User: The target is Si:dkey-241l7.4, or possibly one domain of it, and the binder is an 89-residue minibinder.
Target: MMFLLRSLLLLSIVFSMEGADEERLRCERGWSGSGSRCFRFFSRSVNWVTAERNCQSLGGNLASVHDQVENDFLLSLVPGSTRCWIGGHDGEQDGQWLWSDGSVYGYTNWCSGEPSGGSEHCLEINWTSNRCWNDQRCSTRMGYLCAKRRVPC
Starting binder: DKFKLKLELEEEKNEDGEIEIYVLVDFIDENGNEFEMDSTLKEFYEIYRDYLGEEEITSYEELEKMSLEEQVELLAKVAIKVIKDIFLQ

The two are predicted to dock like this:
Amino acid sequence: MMFLLRSLLLLSIVFSMEGADEERLRCERGWSGSGSRCFRFFSRSVNWVTAERNCQSLGGNLASVHDQVENDFLLSLVPGSTRCWIGGHDGEQDGQWLWSDGSVYGYTNWCSGEPSGGSEHCLEINWTSNRCWNDQRCSTRMGYLCAKRRVPC
Amino acid sequence: DKFKLKLELEEEKNEDGEIEIYVLVDFIDENGNEFEMDSTLKEFYEIYRDYLGEEEITSYEELEKMSLEEQVELLAKVAIKVIKDIFLQ
């Protein structure tokens, strides 16, 4: 991947109540950051396995979610009416959820009545007006969120 | 209950030689958690379409045609609404 150069027409206008920390290590262009990780939403509709492989080709995984702060941030990156894969799955053993990035599964934000079980073994967010989690058939096509750790430039 | 927000527009040339406009938002919540958002102007429009519709912007073309000053004012207003709705409730 060629390094992208900034335009000569750089325009910078700051709404500041007290400016952000200027020396924070930034995610690469087009990736949004929270804590030690960078995230990106992709609108192309694909099944869960394809989404996970796409994220891996970019150096990451489908996003895992570990607290309410992360959950809220990820939702801010997804259009309000858009279904979105993240990295949860329970196909190895029904009811036993794992994150594809290998991180510990603990925090949850399941919609009321979910997970419903059956043949639905993959995790989507932004379900219903409450924007909570749903289990879904892994063959369903929808957009997806990738995550990877921040790296020094 | 204060938060810190900074919004910038940046232009960069993409692989096809076309100029891309990026919207950068840096945000610190009341607990000191730091966030950054980085998207093209077109992605920003598509992600926050409903918020822009509340400001009577109903197509990307309408947004793209606005003056720089009008764009920055509108995008900052939208970013503040998004942050309040999702983070501050």
Where is the site?

Expert: It spans the target's Arg26 to Gly35, a helical face from Val69 to Leu77, and nearby Arg40, Arg131 and Arg150. Every structure and binding effect here is a computational prediction, not a measurement.

User: Each candidate is compared with the working design, the best so far. Predict how L5D, Y22W and E73K affect complex formation.

Expert: It is predicted to be strongly disfavoured. Binder Asp5 reaches target Phe15, and Trp22 adds target Gly30 to its Arg29 contact, while Lys73 makes no lasting contact. But the binder shifts, losing Glu43's salt bridge to target Arg40 and its packing against target Asp72.

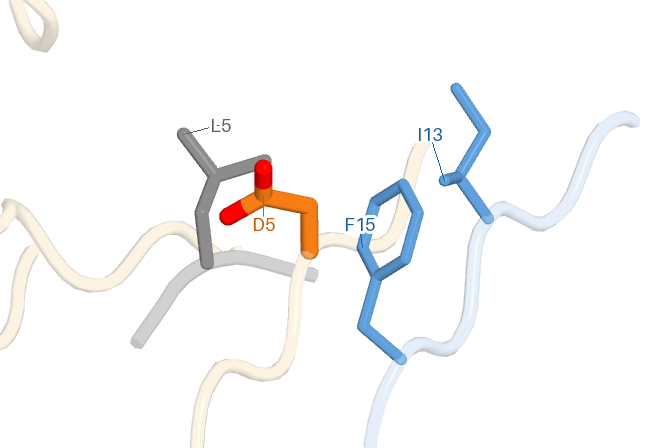
L5D near target Ile13 and Phe15, with the old side chain gray, the new one orange and target residues blue. Each close-up shows one of several predicted models, with close polar atoms joined by dashes; the description keeps to bonds found in a majority of the models.

User: Are E11F, E34Y and E36L expected to enhance or reduce affinity?

Expert: They are expected to reduce it. Binder Leu36 keeps a backbone hydrogen bond to target Gly33 but cannot form glutamate's salt bridges to Arg24 and Arg150, a plausible cost. Tyr34 trades a hydrogen bond with target Arg24 for packing, and Phe11 stays out of contact.

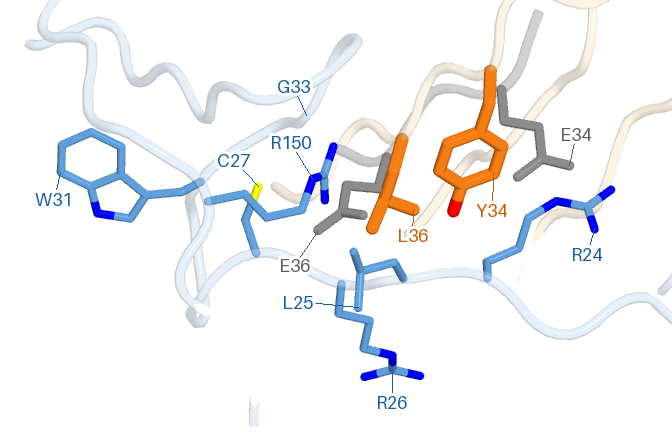
E36L and E34Y with target Arg24, Arg26, Gly33 and Arg150.

User: With E10L and I86F, would the binder hold on more firmly?

Expert: Yes, it is predicted to, and both enter the working design. Binder Phe86 lies against target Leu75, Ser76 and Arg131, where isoleucine met Asp72 and Ser76. Leu10 gives up a salt bridge to target Arg29 and touches Leu9, while binder Leu24 settles against Arg29. The new packing may outweigh the lost charge pair.

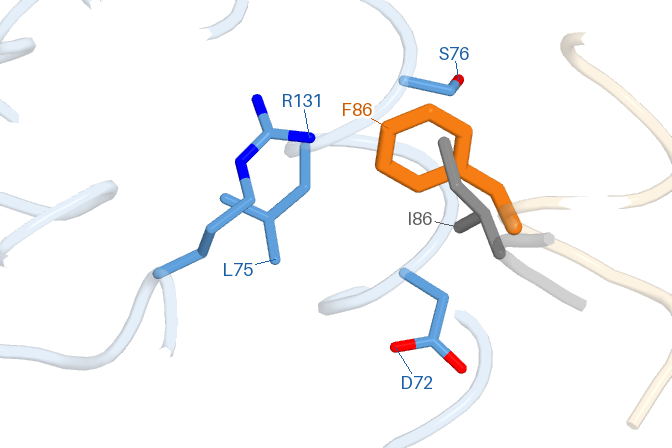
I86F with target Asp72, Leu75, Ser76 and Arg131.

User: Gain, loss or no change from I21Y?

Expert: A large predicted loss. Binder Ile21 rests against target Leu10, but tyrosine finds no stable partner. The binder moves and its Leu24 leaves target Arg29, suggesting that the bulkier ring fits poorly.

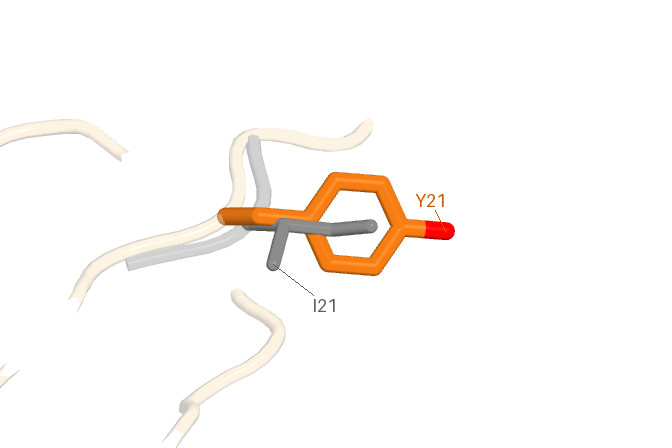
I21Y, with the old binder laid onto the new pose and no target residue close enough to draw.

User: What do K13M and E36Q do to complex formation?

Expert: They are predicted to disfavour it strongly. Binder Met13 loses only a glancing contact with target Arg6. Gln36 keeps the backbone bond to target Gly33, but loses the one to Cys27 and offers Arg150 a hydrogen bond instead of a salt bridge. The missing charge probably matters.

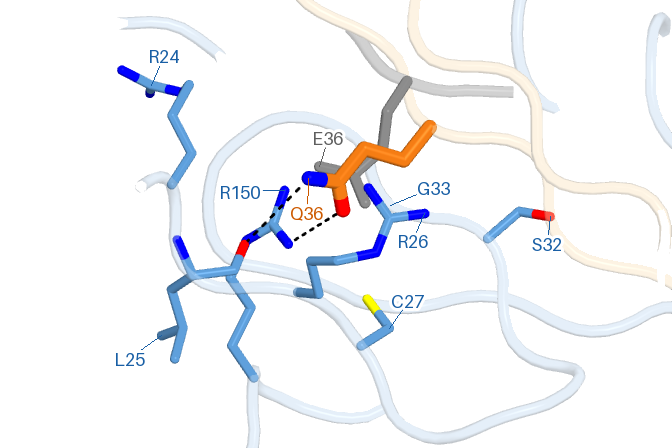
E36Q with target Arg26, Cys27, Gly33 and Arg150.

User: Should E11Q and I80F raise or lower affinity?

Expert: Neither is expected, so the working design stays. Binder Gln11 only brushes target Arg6 and Ser7, losing a backbone bond to Leu8 and packing on Leu10. Phe80 gains target Phe15. These changes may cancel, or simply matter little.

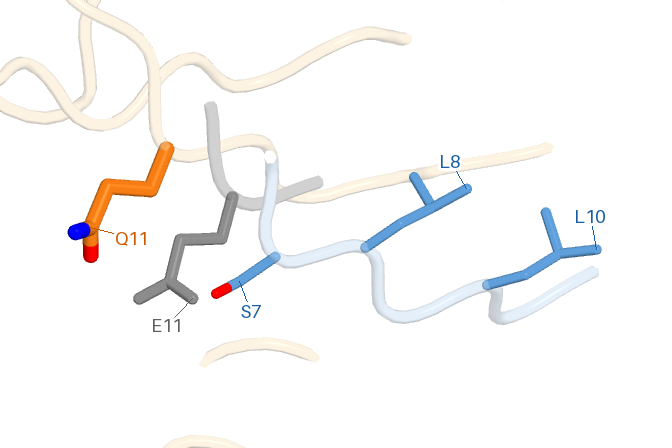
E11Q with target Ser7, Leu8 and Leu10.

User: Would L5Y, I47A and F87V give a firmer hold?

Expert: Yes, a firmer one is predicted, and all three join the working design. The contacts don't explain why: binder Tyr5 leaves target Phe15, Ala47 keeps Pro79 but loses Leu77, and Val87 keeps Phe73 but loses Ser76. The binder also repositions.

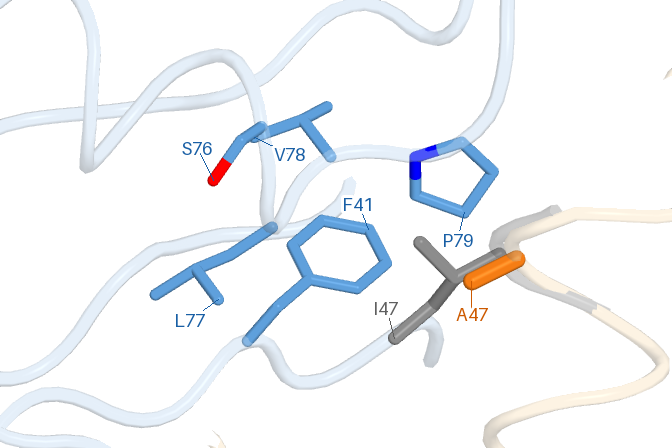
I47A with target Ser76, Leu77 and Pro79.

User: Gain, loss or no change from E36Y, M37Y and Y48F?

Expert: A large loss is predicted. Binder Tyr36 retains only the backbone bond to target Gly33, and Phe48 lacks the hydroxyl that bonded to target Ser76's backbone. Tyr37 adds Ser76 and Leu77 to methionine's Phe73 contact, but apparently cannot compensate.

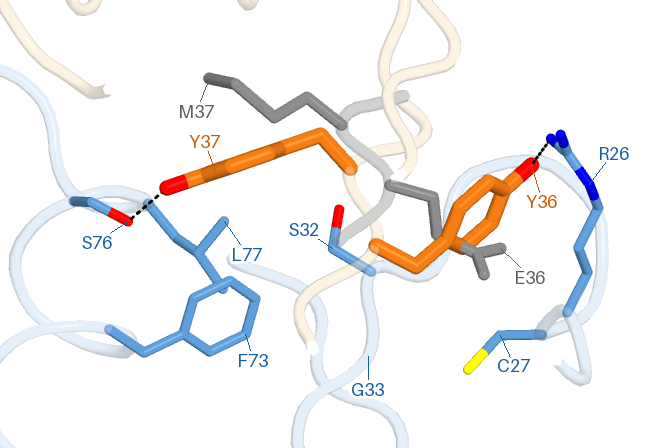
E36Y and M37Y near target Gly33, Phe73 and Ser76, with the old binder laid onto the new pose.

User: Predict complex formation with L10E, E11L and E34K.

Expert: It is predicted to be much less favourable. Binder Glu10 regains its salt bridge to target Arg29, and Leu11 grazes Leu8 and Leu9. Lys34, however, replaces a salt bridge to target Arg24 with like charges side by side, which probably repel. Binder Glu12 and Leu24 also stop packing against Arg29.

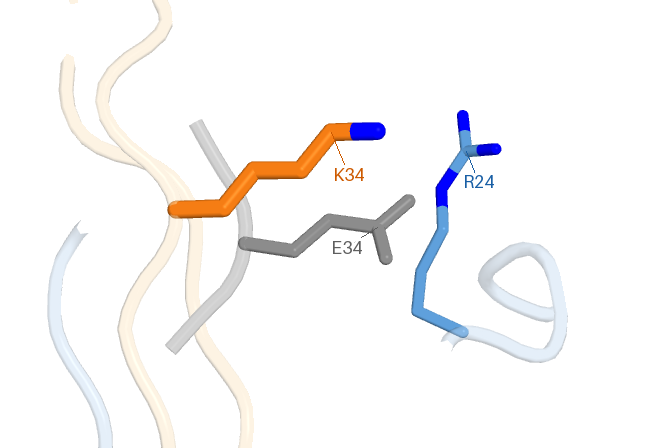
E34K beside target Arg24, with the old binder laid onto the new pose.

User: Are E36S and E64D expected to enhance or reduce affinity?

Expert: They are expected to reduce it sharply, though no reliable bound arrangement emerges, so the new contacts are unknown. Binder Glu64 has no lasting target partner, which casts suspicion on Ser36, short and uncharged where glutamate reaches target Arg150.

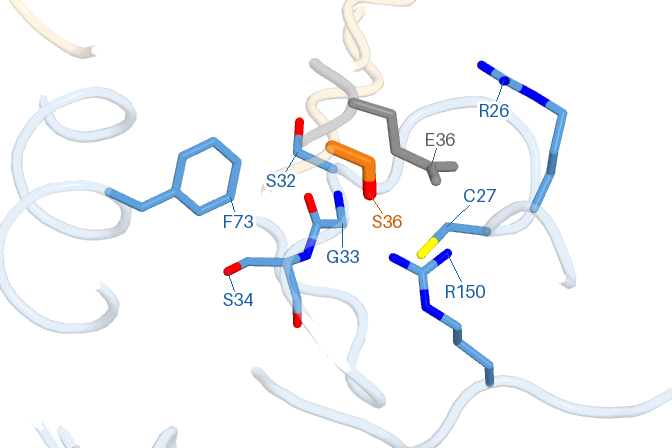
E36S near target Arg26, Gly33 and Arg150, with the variant laid onto the earlier design's pose.

User: Would D38N make the binder hold more firmly?

Expert: No, less firmly, by prediction. Binder Asn38 keeps the hydrogen bonds to target Gly30 and Ser32 and adds Glu28 and Trp31 contacts, but loses the salt bridge to Arg29, which binder Leu24 also leaves. With side chains so alike in size, charge is the likely difference.

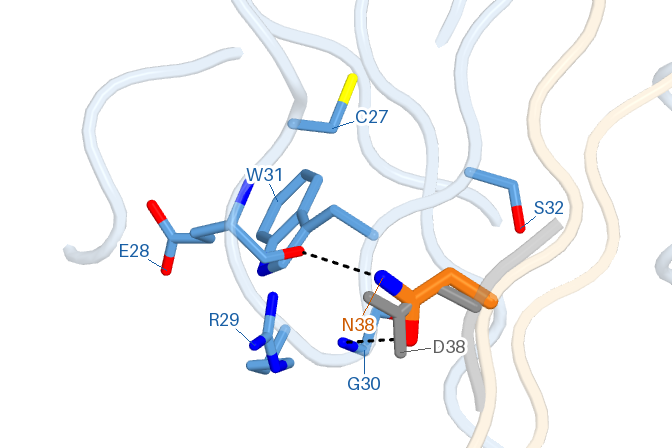
D38N near target Arg29, Gly30 and Ser32, with the old binder laid onto the new pose.

User: Gain, loss or no change from M37W?

Expert: A predicted gain, carried into the working design. Binder Trp37 packs against target Phe73 as methionine does and adds a hydrogen bond to Ser76, although binder Val87 leaves Phe73. A broad ring with a hydrogen-bond donor seems to suit these aromatic and polar neighbours.

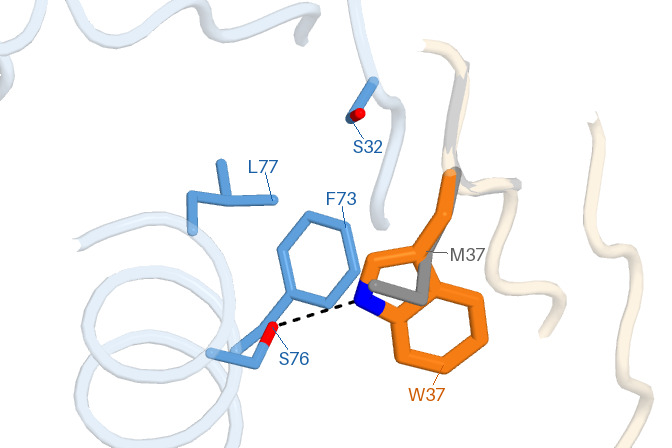
M37W with target Phe73, Ser76 and Leu77.

User: How does E12I affect complex formation?

Expert: It is predicted to be strongly disfavoured, with the binder's placement too uncertain to read contacts. Binder Glu12 both lies against target Arg29 and pairs with its charge. Isoleucine cannot make that salt bridge, the likely cause.

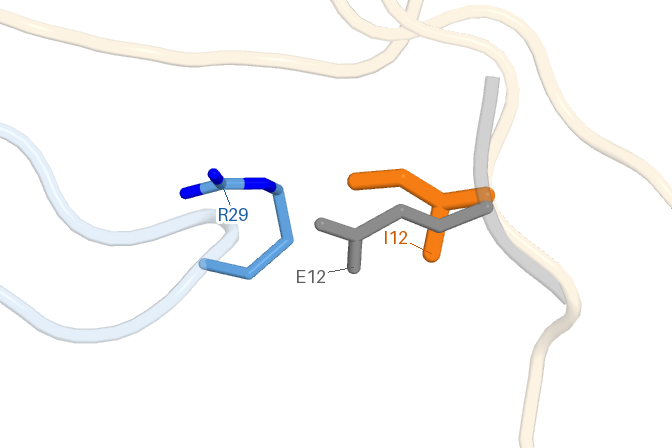
E12I near target Arg29, with the variant laid onto the earlier design's pose.

User: Should E43D and A47L raise or lower affinity?

Expert: Neither is expected, and they are not kept. The shorter binder Asp43 loses the salt bridge to target Arg40, while Leu47 packs along target Ser76 to Pro79, a stretch alanine hardly reaches. The effects may offset each other.

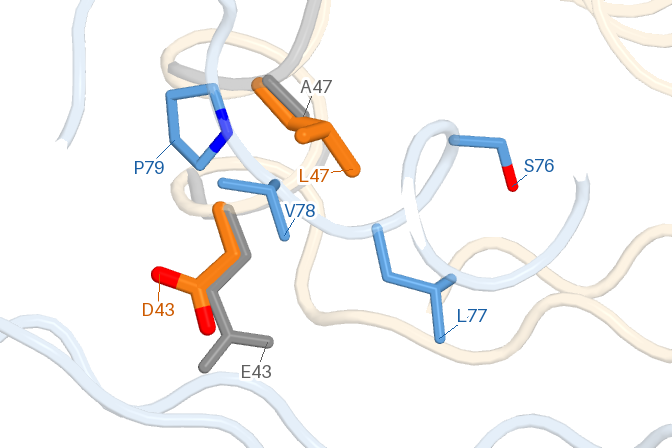
A47L and E43D, with target Ser76 to Pro79 and the old binder laid onto the new pose.

User: Would L24I and D38Q give a firmer hold?

Expert: No, a much weaker one is predicted. Binder Ile24 still touches target Arg29. Gln38 bonds to the backbone of target Cys27, Gly30 and Trp31 but forfeits the Arg29 salt bridge, and binder Trp37 loses its bond to target Ser76. Extra hydrogen bonds again seem a poor substitute for charge.

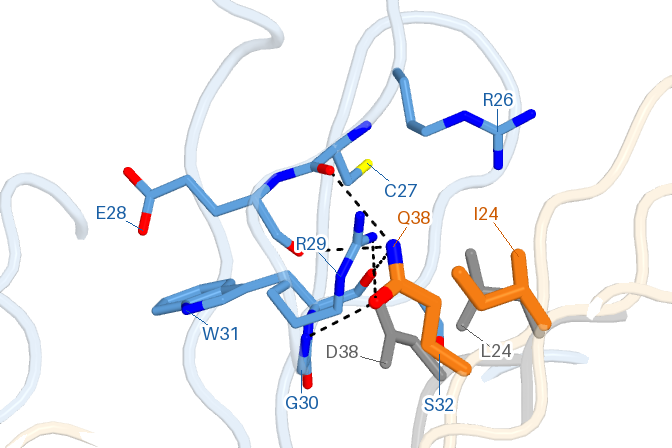
L24I and D38Q near target Arg29, Gly30 and Trp31, with the old binder laid onto the new pose.

User: Gain, loss or no change from D26N, Y48F and F86L?

Expert: A large predicted loss. Binder Asn26 drops the salt bridge to target Arg26, Phe48 loses the hydrogen bond to Ser76, and Leu86 keeps Ser76 but leaves Asp72, Leu75 and Arg131. Binder Glu36 loses contacts too, so no single substitution can be blamed.

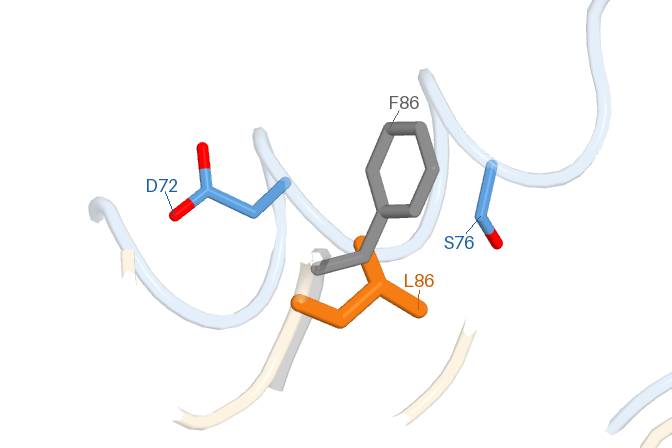
F86L near target Asp72 and Ser76, with the old binder laid onto the new pose.

User: Which design is best overall?

Expert: The one carrying L5Y, E10L, M37W, I47A, I86F and F87V. It is predicted to bind far better than the start, with a confidently modelled interface.
Final binder: DKFKYKLELLEEKNEDGEIEIYVLVDFIDENGNEFEWDSTLKEFYEAYRDYLGEEEITSYEELEKMSLEEQVELLAKVAIKVIKDFVLQ

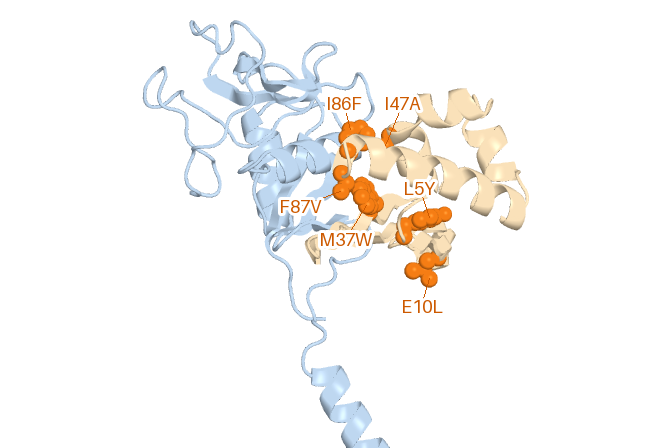
The final complex, target pale blue and binder pale orange, with side chains that differ from the start as orange spheres.

User: What does this target want from a binder?

Expert: The predictions favour acidic side chains facing its arginines. Binder Glu12 and Asp38 pair with target Arg29, with Tyr22 and Leu24 packed alongside, and single substitutions support both acids. Binder Glu36 pairs with target Arg26 and Arg150. Every candidate replacing it fares worse, though each carries other changes. Binder Asp26 and Glu43, facing target Arg26 and Arg40, have thinner support.

On the target's helical face, the predictions favour aromatics: binder Phe35 against Val69 and Phe73, Trp37 against Phe73 and Ser76, Tyr48 bonding to Ser76's backbone, and Phe86 against Leu75 and Arg131. Only Trp37's benefit is isolated.

They argue against neutralising binder positions 12, 36 or 38, against tyrosine at 21, and probably against a positive charge at 34, beside target Arg24.